A tyrosine near the target's C-terminus stood out at this binding site, offering both a ring to pack against and a hydroxyl for hydrogen bonds. It belonged to a helical surface of an AraC family multidrug resistance transcriptional activator from Breznakia, possibly just one domain of that protein. The binder was a nanobody. All structures and binding outcomes here were computed, and none was measured in an experiment.

Target sequence: MPVQVKQFMVDWVKQHVASTPTLDEMAHAVGYSTYYCSRHFKELTGMTYKVYVSKCKLEAIASELIMTNETITVIAQRYGYASSDVLSRAFYKQYQKSPSAYRKQYMDIKGA

Starting nanobody: EVQLVESGGGLVQAGGSLRLSCVASGIIDFRFLMAWYRQPPGNERDWVATILFFGTDYADSVKGRFTVSRDNAKNTLYLQMNSLEPEDTATYYCWDGPSSIWGQGTLVTVSS

Co-folded model of the target and the binder:
Amino acid sequence: MPVQVKQFMVDWVKQHVASTPTLDEMAHAVGYSTYYCSRHFKELTGMTYKVYVSKCKLEAIASELIMTNETITVIAQRYGYASSDVLSRAFYKQYQKSPSAYRKQYMDIKGA
Amino acid sequence: EVQLVESGGGLVQAGGSLRLSCVASGIIDFRFLMAWYRQPPGNERDWVATILFFGTDYADSVKGRFTVSRDNAKNTLYLQMNSLEPEDTATYYCWDGPSSIWGQGTLVTVSS
Repeated sequence: MPVQVKQFMVDWVKQHVASTPTLDEMAHAVGYSTYYCSRHFKELTGMTYKVYVSKCKLEAIASELIMTNETITVIAQRYGYASSDVLSRAFYKQYQKSPSAYRKQYMDIKGA
Repeated sequence: EVQLVESGGGLVQAGGSLRLSCVASGIIDFRFLMAWYRQPPGNERDWVATILFFGTDYADSVKGRFTVSRDNAKNTLYLQMNSLEPEDTATYYCWDGPSSIWGQGTLVTVSS
């Protein structure tokens, strides 16, 4: 798979992450079959498409926690989580911290 | 495993510009939260700038003069430093949020 197509797949997912895009939607956008994209996506990223999208969602949520004052509940709804508790459990798996603790840690890392 | 290598430091006159680079290895696409720090001689490490999935954040002392950016295809974080002042003299480090790993640093010296 050409390097440009691999980068386009990743960039497209990042741009659409809040909608939890399906593999079919991404494959259609890049102009390849779902099977071909699925196989090469794992080769490119080291993980399945579903796992990659879940990780990207949590990275976007981490940005929202830092860049905004929005509640965990509002952020959870924006990213399609059933509740703040569901988001918090998924977030903890990736960051080893709750969303609230992550926001607080960022302020501490900035110092002063 | 993640490794970070900074480069681009050197000696520059006050009012000048430098661009620092931080090349990350061992990471395919999870470098959404990264930061630059600096350690002035004989002082503690201070936060400079952060790049997130959405947006950027800067210390007040560098706002308007420094710009952080990222090229995900090259796994490279950049710090463009303009209008440099002698107080910007420090060893500059990049930091990867997900892994909590630091680079080795690159020395910037700004002469009067």

Residues are numbered sequentially along each chain, not by an antibody scheme. The tyrosine was the target's Tyr106, and the nanobody's CDR2 loop stretched from there to the target's Lys14, with CDR1 alongside. Each design was made from, and compared with, the best one so far, called the reference. Mutations always refer to the nanobody.

## Design 1: D29G

Asp29 in CDR1 lay against the target's Tyr52, and D29G removed its side chain. Predicted binding was essentially unchanged, so the starting nanobody remained the reference. Glycine only grazed Tyr52, which suggested that the aspartate's packing had contributed little.

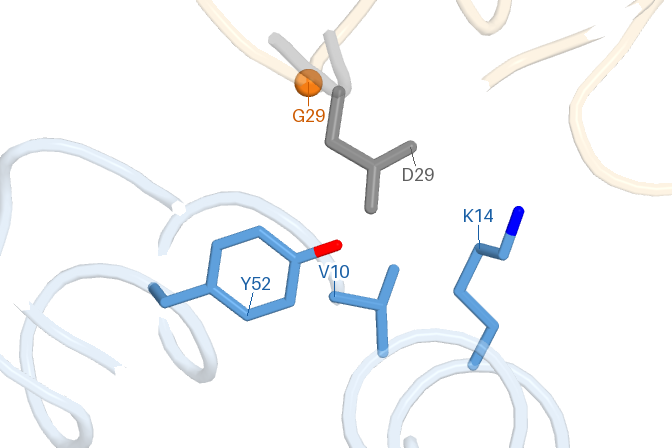
D29G near target Val10, Lys14 and Tyr52, with the old side chain in gray, the new in orange and target residues in blue. Throughout, dashed lines are the polar contacts of just the one model drawn; the text follows the consensus of the predictions, so the two can differ.

## Design 2: F32V and L33Y

In CDR1, F32V shrank a ring that touched the target's Lys14, Cys56 and Glu59, while L33Y enlarged a leucine resting on its Tyr102. The modelled interaction got weaker, and neither mutation was kept. The variant had no reliable placement on the target. Lost packing at 32 or crowding at 33 could have been responsible.

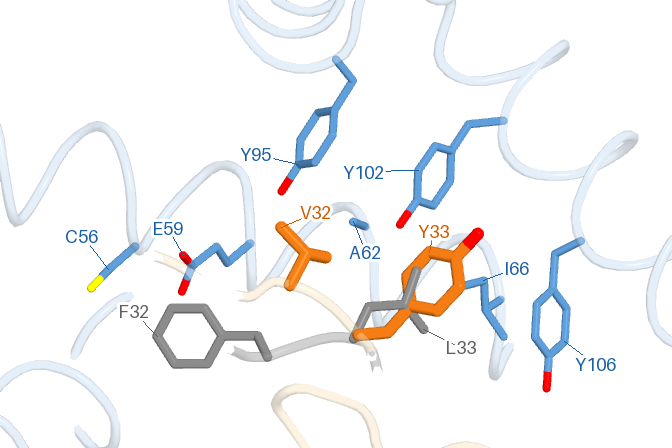
F32V and L33Y among target residues including Cys56, Glu59, Tyr102 and Tyr106.

## Design 3: L33M and F54L

L33M replaced the leucine on the target's Tyr102. F54L replaced a CDR2 ring that packed against the target's Ala60 and Ser63 and made a backbone hydrogen bond to that serine. The pair was predicted to strengthen binding and became the reference.

Leu54 preserved those contacts, so a ring appeared unnecessary there. Met33 brushed the target's Glu59, Tyr102 and Tyr106, and the binder's Arg31 gained packing on target Val10 and a hydrogen bond to target Tyr52. This design alone could not divide the credit between the mutations.

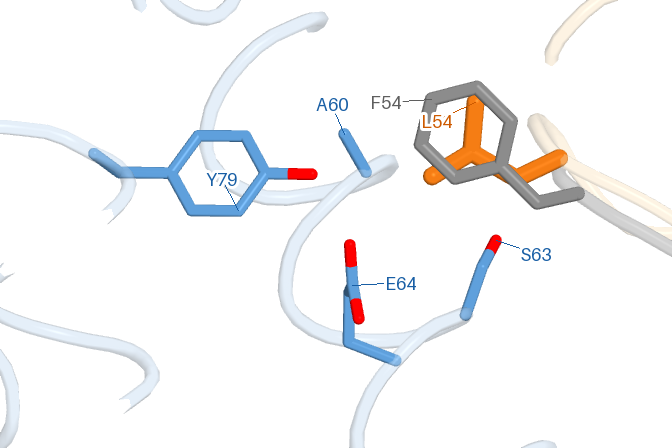
F54L beside target Ala60, Ser63, Glu64 and Tyr79.

## Design 4: L52V

The binder's Leu52, in CDR2, covered the target's Ser63, Ile66 and Met67. L52V shortened it by one carbon. The predicted effect was negative, and leucine stayed.

Valine reached the same residues, but CDR1 rearranged: Arg31 lost its new contacts and Phe32 left the target's Lys55, although Phe30 and Met33 gained some packing. A shorter side chain may have filled this largely hydrophobic patch less well and shifted the whole binder.

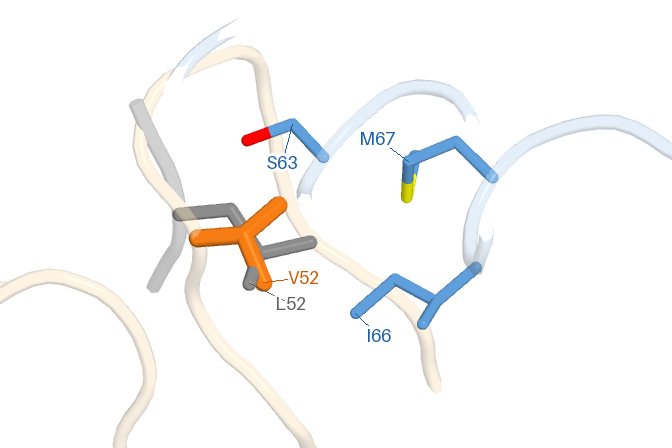
L52V against target Ser63, Ile66 and Met67.

## Design 5: M33L

M33L restored the original leucine in place of a methionine lightly touching the target's Glu59, Tyr102 and Tyr106. This was expected to reduce affinity and was not carried forward.

Leucine skimmed only Tyr102. The binder's Phe30 gained contacts, while Arg31 again lost its hold and Phe32 left target Lys55. This single reversal showed that methionine mattered in the reference, perhaps because its flexible, unbranched chain fitted more easily among the surrounding residues.

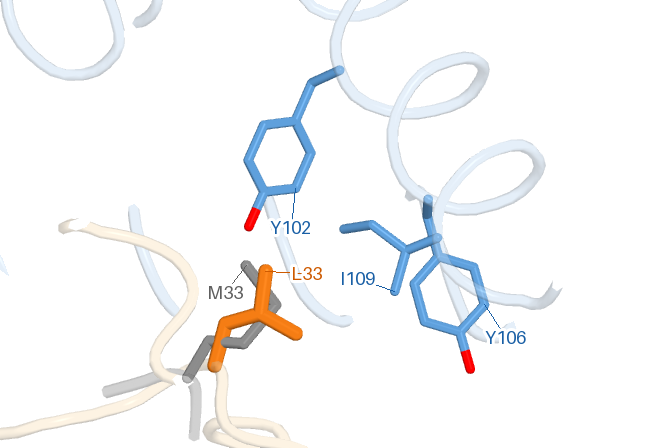
M33L near target Tyr102, Tyr106 and Ile109.

## Design 6: F32W and L54D

F32W enlarged the ring lying on the target's Lys55 and Glu59, and L54D put a charge in place of the leucine on its Ala60 and Ser63. Together they were predicted to weaken binding greatly, leaving the reference as it was. No convincing complex emerged. Tryptophan might have been too bulky, or aspartate too costly to strip of water beside an alanine.

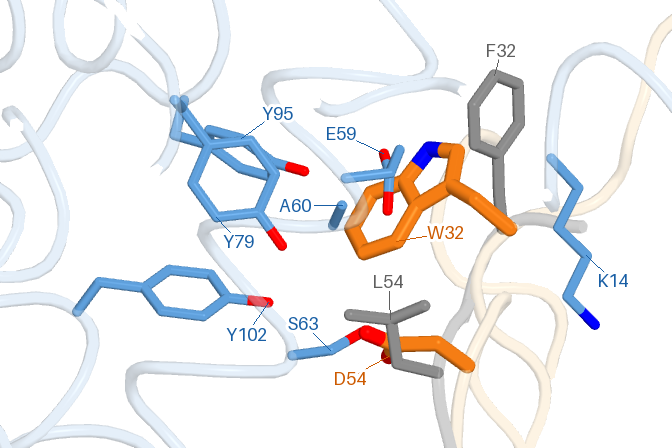
F32W and L54D laid onto the earlier design's pose, near target Lys14, Glu59, Ala60 and Ser63.

## Design 7: L54N

L54N exchanged the leucine on the target's Ala60 and Ser63 for an amide of similar size. The modelled interaction became much weaker, and the mutation was dropped. The nanobody's position was again uncertain. With size nearly constant and no charge added, the likely problem was polarity at a spot that had accepted both phenylalanine and leucine.

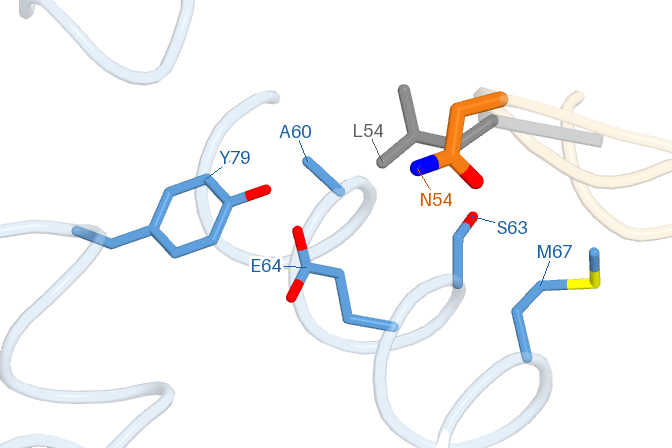
L54N near target Ala60, Ser63, Glu64, Met67 and Tyr79.

## Design 8: L54I and D57I

L54I moved the branch point of the side chain on the target's Ala60 and Ser63. D57I, also in CDR2, removed an aspartate that hydrogen-bonded to the target's Tyr106 and formed a salt bridge with its Lys110. The predicted effect was negative, so the reference held.

Ile54 still packed and also reached target Glu64, but the backbone hydrogen bond to Ser63 was gone. Ile57 made only glancing contact with target Ile66, Met67 and Lys110, and CDR1 lost contacts too. Polar interactions had disappeared at both mutated positions, and either loss could have mattered.

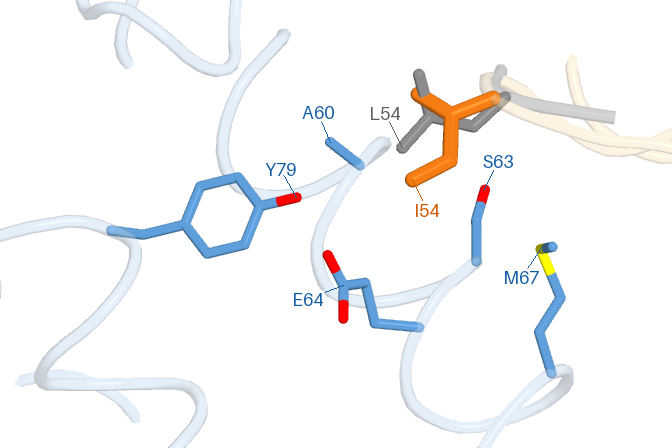
L54I beside target Ala60, Ser63, Glu64, Met67 and Tyr79.

## Design 9: T50E

Thr50 in CDR2 both packed against and hydrogen-bonded to the target's Tyr106. T50E made it longer and negatively charged. Affinity was expected to fall sharply, and threonine was retained. No dependable pose was found, plausibly because a carboxylate was poorly accommodated beside the target's Ile66 and the Tyr106 ring.

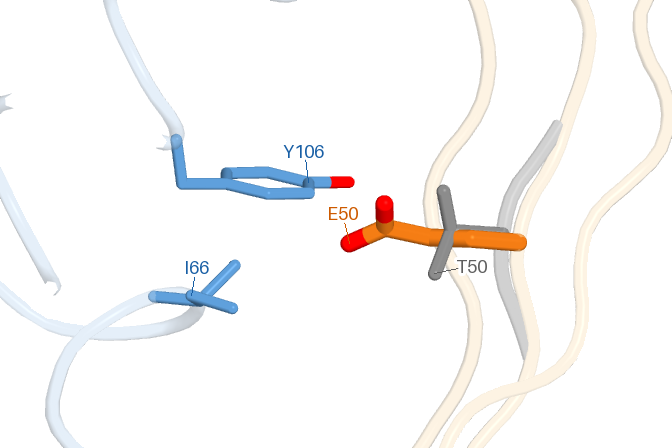
T50E laid onto the earlier design's pose, beside target Ile66 and Tyr106.

## Design 10: L52V and G97E

L52V again shortened the leucine on the target's Ser63, Ile66 and Met67, now with G97E at a CDR3 glycine that had no stable target contact. The combination was predicted to weaken binding and was set aside.

Val52 kept the same neighbours, and Glu97 just brushed the target's Tyr95. The binder's Phe32 gained target Lys14, but the CDR1 losses of design 4 recurred. Valine alone could account for the result, with no sign of rescue by the glutamate.

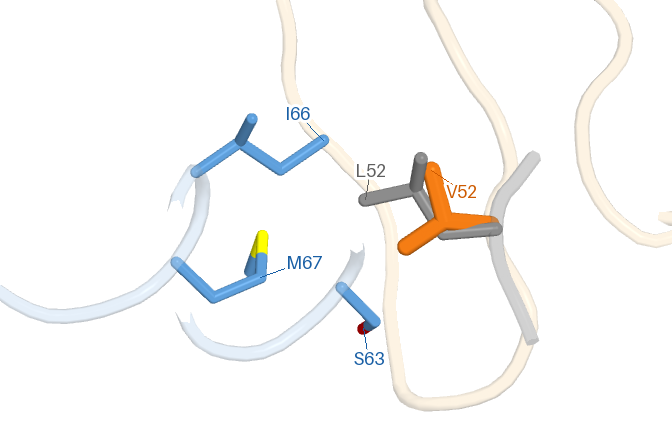
L52V against target Ser63, Ile66 and Met67.

## Design 11: T50V and D57E

T50V removed the hydroxyl that bonded to the target's Tyr106. D57E lengthened the aspartate that engaged both that tyrosine and the target's Lys110. The modelled interaction got weaker, and the reference was unchanged.

Glu57 preserved the salt bridge, but neither new residue hydrogen-bonded to Tyr106, and Val50 had no lasting target contact. The binder's Arg31 also lost its bond to target Tyr52. Giving up the Tyr106 bonds with no packing in return was a likely cause, though the two mutations could not be separated.

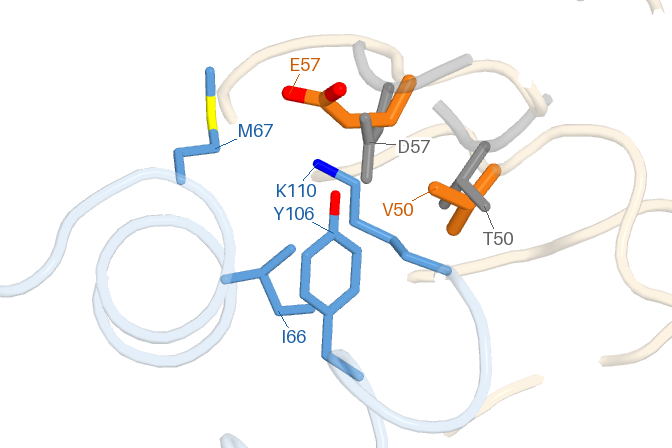
D57E and T50V near target Ile66, Met67, Tyr106 and Lys110.

## Design 12: D29S and L54D

In the reference, Asp29 packed against and hydrogen-bonded to the target's Tyr52. D29S trimmed it, while L54D replaced the leucine on the target's Ala60 and Ser63. The predicted effect was strongly negative, and the pair was discarded. The binder had no well-defined placement. Asp54 was the likelier cause, since asparagine there had behaved similarly and position 29 had earlier tolerated glycine.

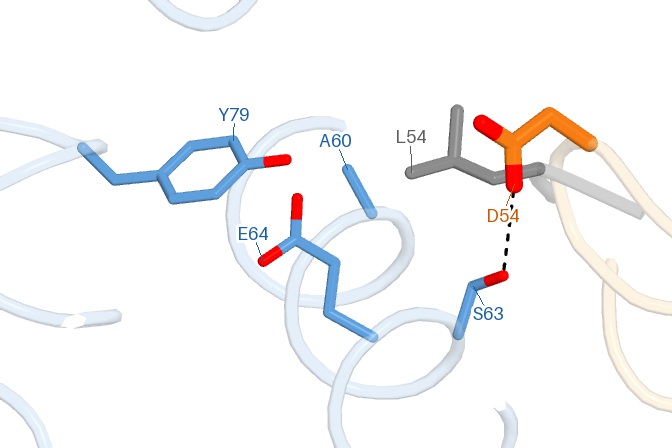
L54D near target Ala60, Ser63, Glu64 and Tyr79.

## Design 13: L52I and L54Q

L52I reshaped the leucine on the target's Ser63, Ile66 and Met67, and L54Q put an amide in place of the one on its Ala60 and Ser63. These mutations were expected to reduce affinity substantially and went no further. The uncertain pose matched every other design with a polar residue at 54, although isoleucine at 52, beta-branched like valine, may have contributed.

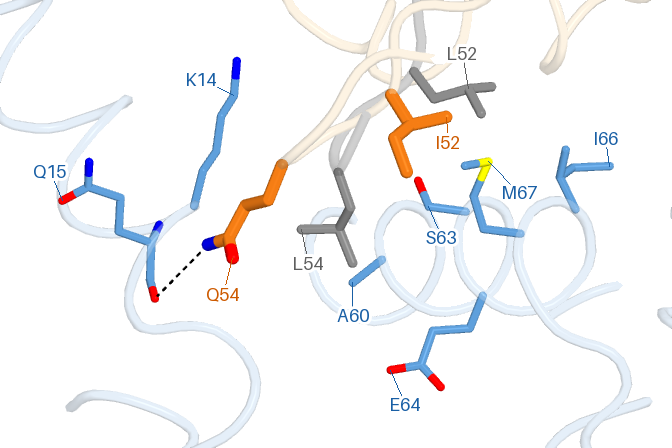
L52I and L54Q among target residues including Ala60, Ser63, Ile66 and Met67.

## Design 14: D29S and F53Y

D29S altered the aspartate bonded to the target's Tyr52. F53Y added a hydroxyl to a CDR2 ring that packed among the target's Lys14, Cys56, Glu59 and Ala60, with backbone hydrogen bonds to Lys14 and Ser63. The modelled interaction got much stronger, and this became the reference.

Tyr53 kept all those contacts and added target Val17, while the binder's Leu54 gained packing on Lys14. Ser29 made no steady contact, and Arg31 lost its bond to target Tyr52. Fuller occupation of the pocket by tyrosine was a plausible explanation, but the serine's share was unknown.

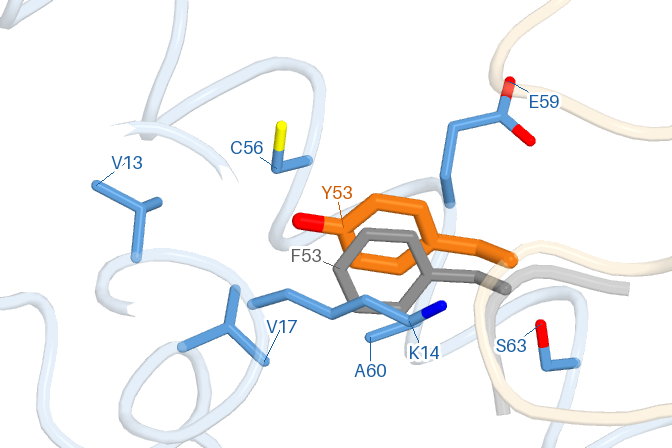
F53Y among target Val13, Lys14, Val17, Cys56, Glu59, Ala60 and Ser63.

## Design 15: M33L and Y53F

M33L replaced a methionine now packed on the target's Tyr106, and Y53F removed the hydroxyl from the ring between its Lys14, Val17 and Ala60. This was predicted to weaken binding markedly, so both reference residues stayed.

Leu33 only grazed target Tyr102, Phe53 lost Val17, and Leu54 lost Lys14, despite new packing by the binder's Phe30 and Trp95. The drop exceeded that for M33L alone in design 5, which supported a role for Tyr53, though the backgrounds differed.

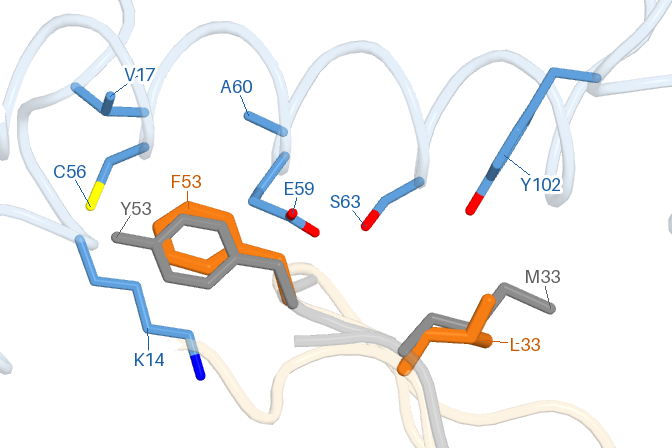
Y53F and M33L near target residues including Lys14, Val17, Ala60 and Tyr102.

## Design 16: F32H

Phe32 now rested on the target's Glu59, and F32H gave it a smaller, more polar ring. Affinity was expected to stay about the same, and the reference kept phenylalanine. Histidine touched Glu59 only lightly, while the binder's Arg31 moved onto that glutamate, possibly making up the difference.

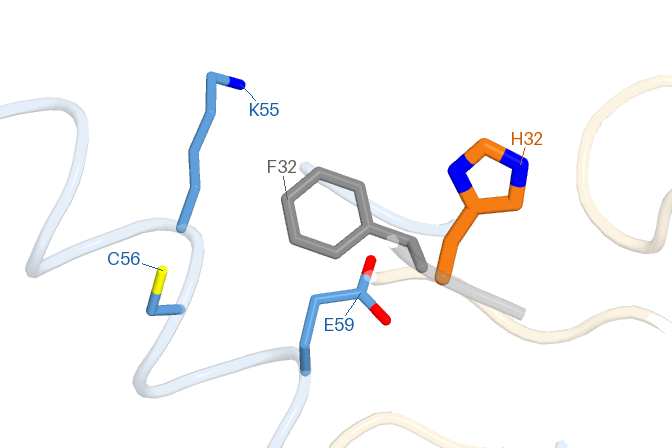
F32H near target Lys55, Cys56 and Glu59.

## Design 17: D57Q

D57Q put a longer, neutral amide in place of the aspartate bonded to the target's Tyr106 and Lys110. The predicted effect was strongly negative, and aspartate was retained. No trustworthy pose remained. Loss of the salt bridge probably contributed, but could not be the whole explanation, since the uncharged Ile57 of design 8 had still allowed a defined complex.

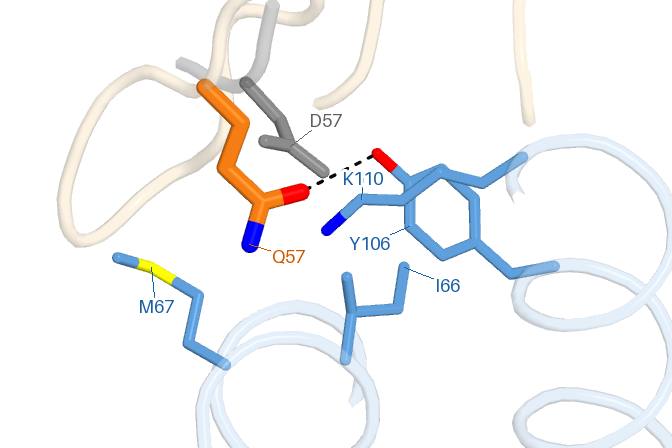
D57Q near target Ile66, Met67, Tyr106 and Lys110.

## Design 18: T50F

T50F introduced a large aromatic ring where threonine had packed against and hydrogen-bonded to the target's Tyr106. It was predicted to strengthen binding greatly and became the reference.

Phe50 packed against the target's Tyr106, Ile109 and Lys110. Both its own former hydrogen bond and that of Asp57 to Tyr106 disappeared, as did the contact between Leu54 and target Lys14. Broader nonpolar contact apparently outweighed these losses, something that neither the small valine nor the charged glutamate had offered.

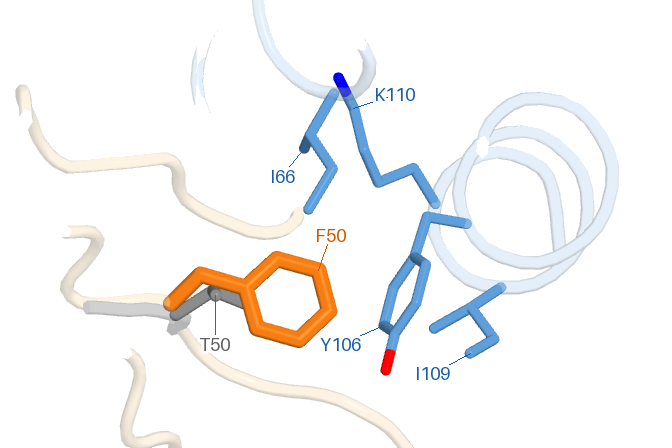
T50F beside target Ile66, Tyr106, Ile109 and Lys110.

## What the predictions favor

Design 18 was the best overall, carrying D29S, L33M, T50F, F53Y and F54L. Its interface was modelled with confidence, and its predicted binding was far stronger than that of the starting nanobody.

Final nanobody: EVQLVESGGGLVQAGGSLRLSCVASGIISFRFMMAWYRQPPGNERDWVAFILYLGTDYADSVKGRFTVSRDNAKNTLYLQMNSLEPEDTATYYCWDGPSSIWGQGTLVTVSS

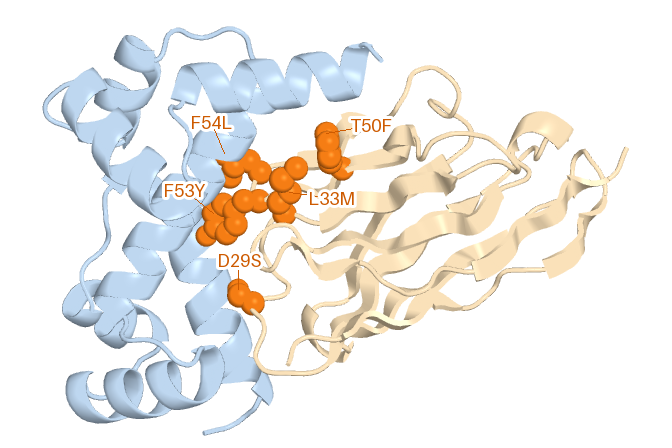
The whole final complex, with the target in pale blue, the binder in pale orange and side chains that differ from the start as orange spheres.

CDR2 carried most of the interface. The predictions favored phenylalanine at binder position 50, against the target's Tyr106, Ile109 and Lys110, and leucine at 52, over its Ser63, Ile66 and Met67. Tyrosine at 53 suited the pocket around the target's Lys14, Val17 and Ala60, although it was never tested alone. Position 54 called for a nonpolar side chain such as leucine, with the backbone bond to target Ser63 intact, and 57 for an aspartate facing target Lys110.

In support, the framework's Trp47 lay on target Ile109 and Lys110. CDR1 supplied Arg31, salt-bridged to target Asp11, a ring at 32 beside target Glu59, and methionine, preferred over leucine, at 33. Position 29 appeared permissive.

The predictions argued against polar or charged residues at 54, glutamate at 50, valine at 52 and glutamine at 57. They also discouraged giving up hydrogen bonds to the target's Tyr106 unless substantial packing took their place.